# Side-chain replacements in a minibinder against a cyanobacterial ribonuclease

The target was a ribonuclease from unclassified Cyanobacteriota.

Target sequence: MGQPLKGVIGVDEVGRGSLVGPVVAAAVCLPHTLCATEHDWLLAIDDSKASHLNRAKRLRLKDAIQAHGLWGLGQASVEEIAHLNIVNASLLAGHRALAALAQQFDCDLTHYLTLMDGRHRIPQHNAPQLSQIKGDAHSAAIAAASIVAKAERDAMIDTAALQYPGYGWEQNAGYPTPAHQKAIAQLGVTPMHRHSYKTVQAACQAEAVQQTLS

Starting binder: RRRRRREEEIEVLIRRLIRMLKRYLKTGFNKDSFYEFKDTIEELIFKVKDPNQQEQAFQVDDMIDFVLDNGDNGNPREFLEFILEKLDEILE

Predicted structure:
Amino acid sequence: MGQPLKGVIGVDEVGRGSLVGPVVAAAVCLPHTLCATEHDWLLAIDDSKASHLNRAKRLRLKDAIQAHGLWGLGQASVEEIAHLNIVNASLLAGHRALAALAQQFDCDLTHYLTLMDGRHRIPQHNAPQLSQIKGDAHSAAIAAASIVAKAERDAMIDTAALQYPGYGWEQNAGYPTPAHQKAIAQLGVTPMHRHSYKTVQAACQAEAVQQTLS
Amino acid sequence: RRRRRREEEIEVLIRRLIRMLKRYLKTGFNKDSFYEFKDTIEELIFKVKDPNQQEQAFQVDDMIDFVLDNGDNGNPREFLEFILEKLDEILE
Repeated sequence: MGQPLKGVIGVDEVGRGSLVGPVVAAAVCLPHTLCATEHDWLLAIDDSKASHLNRAKRLRLKDAIQAHGLWGLGQASVEEIAHLNIVNASLLAGHRALAALAQQFDCDLTHYLTLMDGRHRIPQHNAPQLSQIKGDAHSAAIAAASIVAKAERDAMIDTAALQYPGYGWEQNAGYPTPAHQKAIAQLGVTPMHRHSYKTVQAACQAEAVQQTLS
Repeated sequence: RRRRRREEEIEVLIRRLIRMLKRYLKTGFNKDSFYEFKDTIEELIFKVKDPNQQEQAFQVDDMIDFVLDNGDNGNPREFLEFILEKLDEILE
């Protein structure tokens, strides 16, 4: 009943523009007992809002966030992106991230304010929720969620690159770089490619034309 | 009528993004220019309802972050030219 809120959970997703793999969301709560004098990595989260955060630094921040905060991960598959569209699949990933946090830390989400990055709210979230434009610039919890989601998705794609070499995923994370699109034209698609995306379809068309002219 | 006004607003946002990106190719982003670009792309993402345009807008948004995360090594031009191509495709 009318209990004061225990904290703020930030939610963010990554990979909506990738040609490969799931969209990944994270939910993060940074306990108010953390202070920057004892946890200097909190200052790095604030700096990351416009910073050039390399992969090693992002991984160290992810580890610190996960060691000291509440967190959950969720994703929506390539098939779910195709069936739901990328906007709804991203919201589903966010919903799953919140559910995972609640289950992992035995939390009642109704005691937290959920801050969703951007302008959309997660449907069927029966707890206090606000959407926040530029949320990663204004909320440490959203910035932390962004870091965790990005680091986790990059790790998933790195693992997938071992299974499907030749696309440069370990450098491009599945994004539509020129090298990635050229690799699709030369090698074709994998089960991890978002074949419903126009960019993937166009790269396959370039393969067909080049093969004919050879 | 309401759909036509939204489409006109989308075109304005896209042309603004293209101008900002062409300026970036000449002089680079400073912090204020980066935030202006991200604010504009976030507004575009909010207004776009067509799934193909959403896909392309998310590609632009993600590719800018990719360039900034990896562009400290000094040559983002190839990636920025592909971002320009995606913005042009949204206009079509």

Structures and outcomes alike were computed, not measured: binding changes reflect how a structure prediction model rated each variant's interface.

## Design 1: F58R/D62Q/F82L

F58R/D62Q/F82L gave a large predicted loss. On binder helix 3, F58 had rested against target R16, I86 and V87, while D62 had hydrogen-bonded to the target backbone at R16 and G17. On helix 4, F82 had met target Q181. The variant could not be placed reliably, and no single replacement could be blamed. The starting binder remained the incumbent.

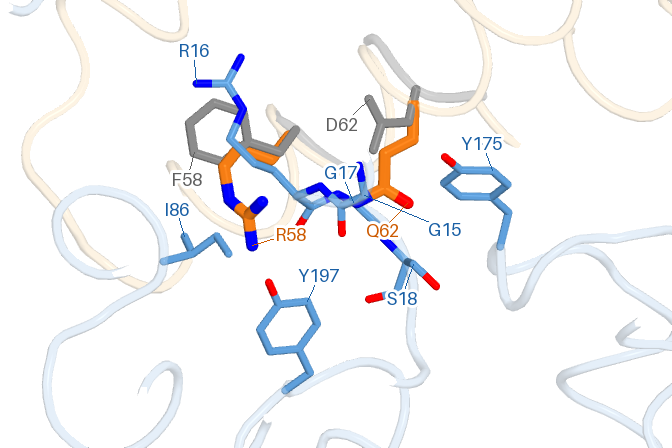
D62Q and F58R laid onto the earlier pose near target R16, G17 and I86, with old side chains gray, new ones orange and target residues blue. Only one of the repeated predictions is pictured each time, with dashes for its possible hydrogen bonds; the text goes by what most predictions agree on, which may be fewer bonds.

## Design 2: Y35D/F46E/D69E

Predicted affinity was higher with Y35D/F46E/D69E, which became the incumbent. On binder helix 2, D35 gave up the tyrosine's contact with target A50. E46 stayed against target R119, adding a hydrogen bond through its own backbone and a contact with target I133. Binder E69 preserved the salt bridge to target R58. An acid may suit the arginine's surroundings better than phenylalanine did, but F46E was not tested alone.

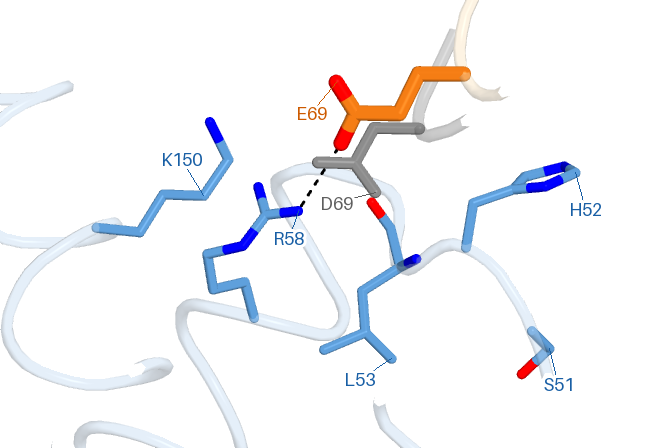
D69E with target H52, R58 and K150.

## Design 3: E55L

E55L was disfavored by the calculation. Leucine on binder helix 3 still lay against target Y197, but lost the glutamate's hydrogen bond to the backbone of target K198. A hydrocarbon side chain cannot accept that bond, which probably explained the loss.

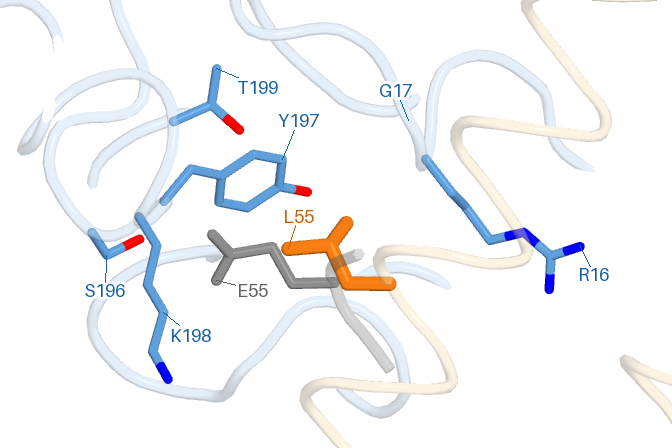
E55L beside target Y197, K198 and T199.

## Design 4: K31E/E46Y/F58Q/E69S

With K31E/E46Y/F58Q/E69S, predicted affinity was far lower, and no dependable pose emerged. Binder K31 had only grazed the target, whereas E46 had engaged target R119 and I133. Serine could not reproduce binder E69's salt bridge, and glutamine offered less nonpolar surface than binder F58 to target I86 and V87. Any of these changes might have contributed.

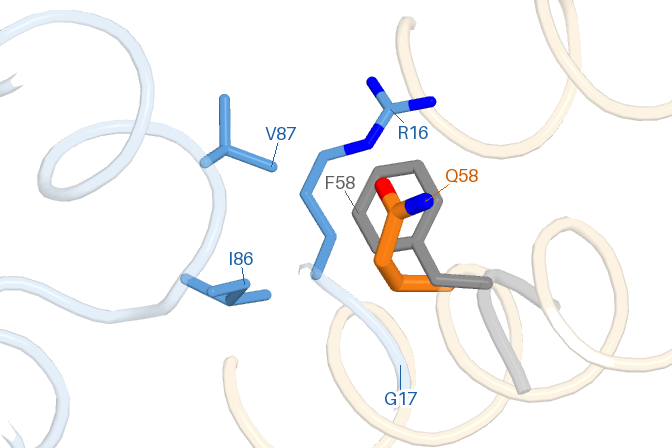
F58Q with target R16, I86 and V87.

## Design 5: K31E/D39E/N52D/Q54D

A large predicted loss followed K31E/D39E/N52D/Q54D. Binder D52 gained a salt bridge to target K198, D54 pressed against target V87, and E31 brushed target H52. However, binder position 39 lost its salt bridge to target K134, and binder M63 left target T177. Those losses, or the cost of holding a charge against valine, may have outweighed the new ion pair.

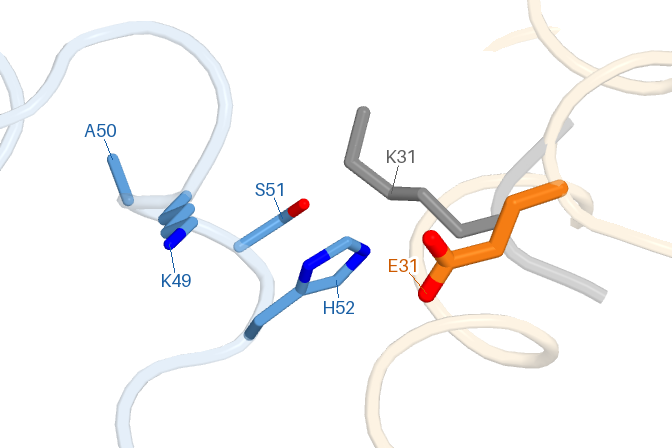
K31E near target K49, A50, S51 and H52.

## Design 6: Q54N/F66H/N70K

Q54N/F66H/N70K, all on binder helix 3, lowered predicted affinity. N54 and K70 made only glancing contacts. H66 hydrogen-bonded to the backbone of target Q171 but lacked the phenylalanine's contact with target T177. Binder M63 also lost T177, and binder E78 and F79 lost target P178, suggesting that the added bond did not repay looser packing.

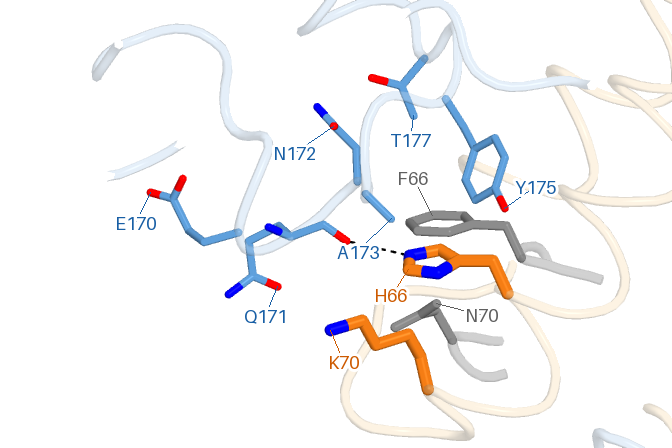
F66H and N70K near target Q171, N172, Y175 and T177.

## Design 7: E55W/Q59L/D62V/M63N

The calculation strongly disfavored E55W/Q59L/D62V/M63N and found no convincing pose. Binder E55, Q59 and D62 had hydrogen-bonded to target K198, T199 and G17, respectively, and M63 had covered target P176 and T177. Removing these polar groups while shortening the methionine probably disrupted too much of helix 3's binding face.

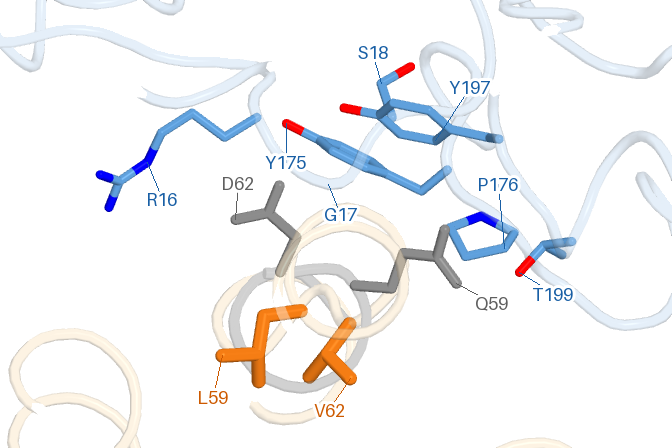
D62V and Q59L superimposed on the earlier pose, with target G17, Y175, P176 and T199.

## Design 8: Q59I

Q59I produced a predicted gain and was carried forward. The binder's glutamine had touched target G17 and P176 and hydrogen-bonded to target T199; isoleucine kept only the G17 contact. The contacts therefore did not explain the gain, although isoleucine may have been less costly to bury than a polar amide.

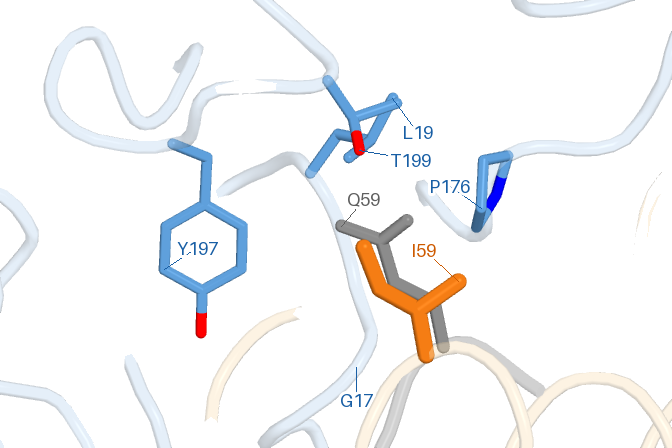
Q59I among target G17, L19, P176 and T199.

## Design 9: D39N/K49R/P51M/D62I

Predicted affinity fell sharply with D39N/K49R/P51M/D62I, and the binder's placement became uncertain. In the incumbent, binder K49 sat near the like-charged target R119, and P51 skimmed target N85. The lost acids seemed likelier causes: asparagine lacks the charge binder D39 offered target K134, and isoleucine cannot make binder D62's hydrogen bond to target G17.

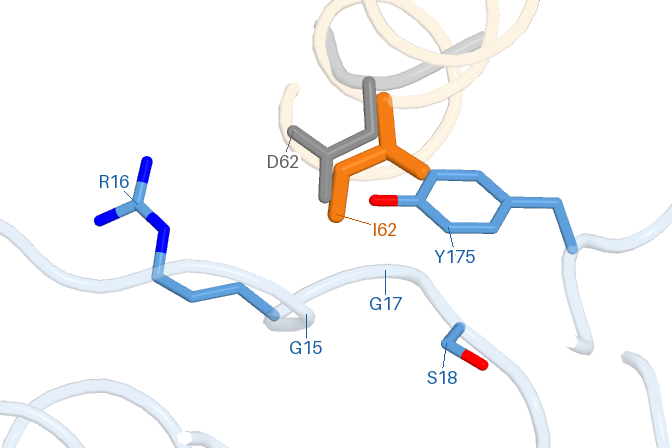
D62I with target R16, G17 and Y175.

## Design 10: D39Q/E46D/F58N/E78I

D39Q/E46D/F58N/E78I brought a predicted loss, and the pose shifted. Binder Q39 lost the salt bridge to target K134, and D46 withdrew from target R119 and I133. Binder N58 hydrogen-bonded to target R16 but no longer reached target I86, while I78 kept the contact with target P178. The shorter side chains at 46 and 58 may have filled the interface less well.

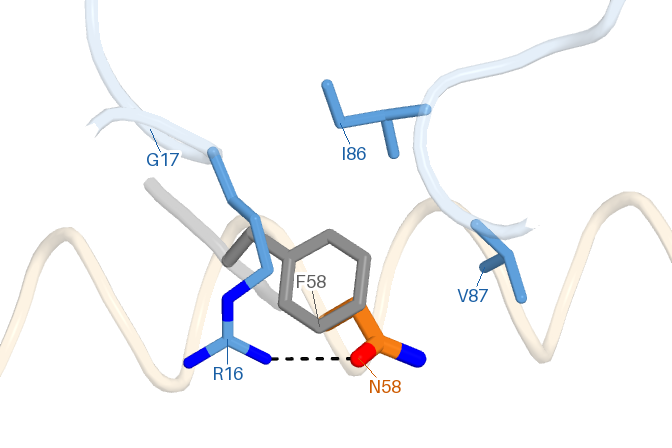
F58N beside target R16, I86 and V87.

## Design 11: K47A/D61S/N75Y

K47A/D61S/N75Y had lower predicted affinity than the incumbent. These binder positions, in helix 2, helix 3 and a loop, made no persistent target contact before or after. Binder E46 even gained a salt bridge to target R119, so the contacts left the loss unexplained.

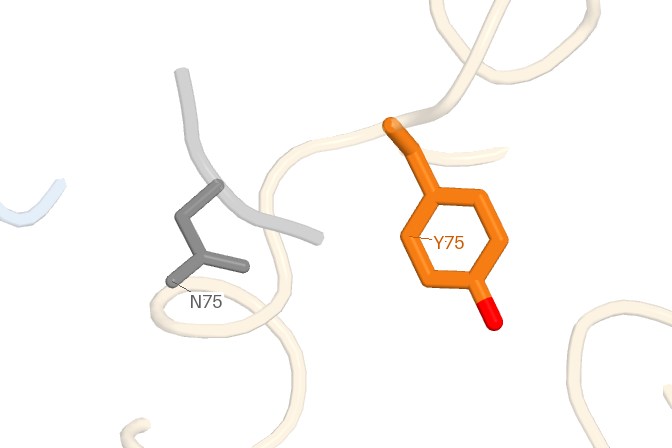
N75Y, with the old binder laid onto the new pose and no target residue near enough to draw.

## Design 12: Q56V/L68I/F79N/F82V

The calculation favored Q56V/L68I/F79N/F82V, making it the incumbent. Binder V56 stayed off the interface, while I68 met target H52 more fully than leucine had. On helix 4, N79 largely released target T177 and P178, and V82 contacted P178 instead of target P176 and Q181. Binder E55 gained hydrogen bonding to target T199, and binder I59 reached P176. Removing the bulky rings may have let helix 3 settle, though no replacement was isolated.

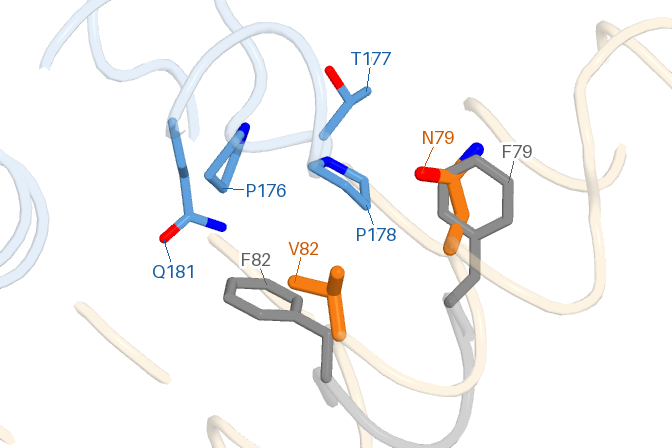
F82V and F79N with target P176, T177, P178 and Q181.

## Design 13: E11K/K49E/F66H

E11K/K49E/F66H left predicted affinity essentially unchanged and was not retained. Binder K11 made no lasting contact, and E49 removed a positive charge near target R119. Binder H66 kept target N172 and Y175 but lost Q171 and T177. Relief of repulsion may have offset poorer packing, or each effect may have been small.

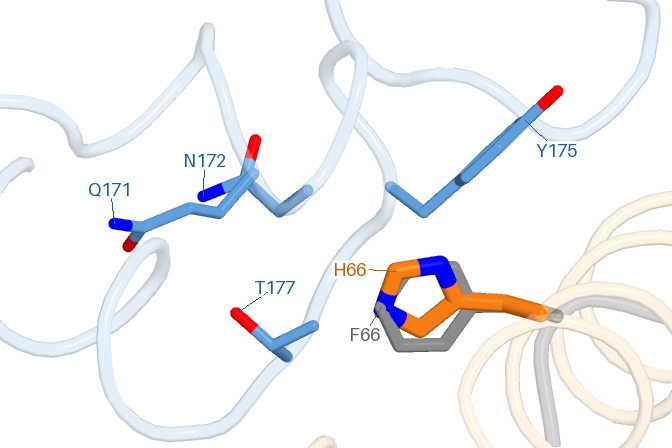
F66H beside target Q171, N172, Y175 and T177.

## Design 14: D39R/E55D/D62N/F66I

For D39R/E55D/D62N/F66I, the predicted loss was large, and no trustworthy pose remained. Arginine reversed the binder charge facing target K134, aspartate shortened the reach toward target K198 and T199, asparagine neutralized the acid beside target G17, and isoleucine removed the ring against target Y175. Their separate costs could not be determined.

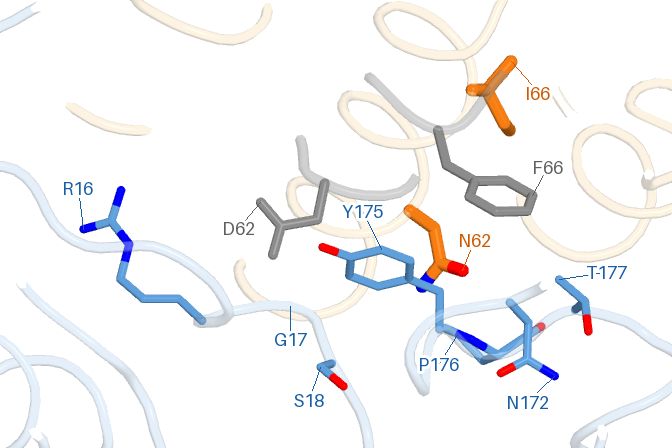
D62N and F66I overlaid on the earlier pose, with target G17, N172 and Y175.

## Design 15: N52D

N52D made no appreciable difference to predicted affinity, so the incumbent stood. Aspartate on binder helix 3 kept the asparagine's contact with target K198 and added a salt bridge. The attraction may only have balanced the cost of displacing water from the charges.

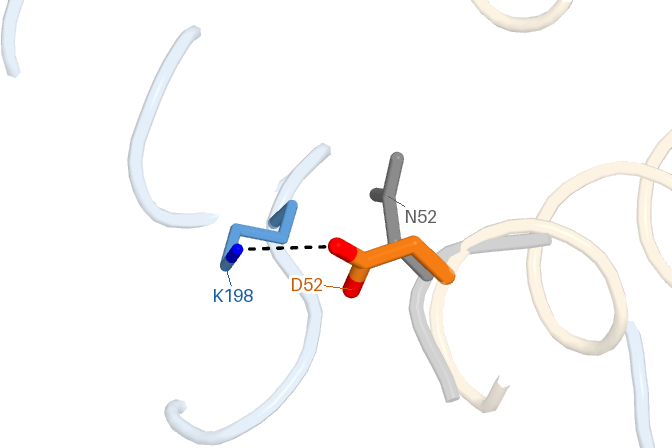
N52D beside target K198.

## The resulting binder: Y35D/F46E/Q56V/Q59I/L68I/D69E/F79N/F82V

Design 12 was best overall, accumulating the replacements from designs 2, 8 and 12. Its interface was modelled with confidence, and its predicted affinity was far higher than the starting binder's.

Final sequence: RRRRRREEEIEVLIRRLIRMLKRYLKTGFNKDSFDEFKDTIEELIEKVKDPNQQEVAFIVDDMIDFVIENGDNGNPRENLEVILEKLDEILE

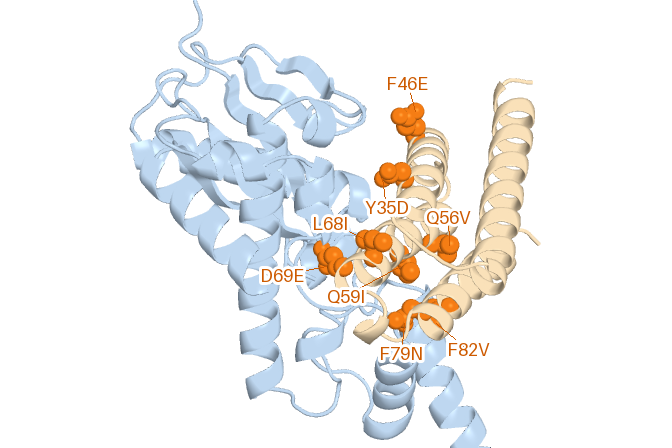
The final complex, with the target pale blue, the binder pale orange and side chains differing from the start as orange spheres.

## What the predictions favored

The preferred interface centered on binder helix 3. Single replacements gave the clearest evidence: glutamate, which bonded to the target K198 backbone, was favored over leucine at 55, and isoleucine over glutamine at 59, beside target G17.

Combined replacements supported binder F58 against target I86 and V87, and binder D62 at the target G17 backbone. Every design that changed either was disfavored. More tentatively, the predictions favored an aromatic ring at binder 66, smaller residues at 79 and 82, and binder D39, E46 and E69 facing target K134, R119 and R58, respectively.

The calculations argued against making binder position 58 polar, removing the acids at 55 and 62, or treating aspartate and glutamate as interchangeable. An extra salt bridge, such as that from binder 52 to target K198, did not by itself ensure a predicted gain.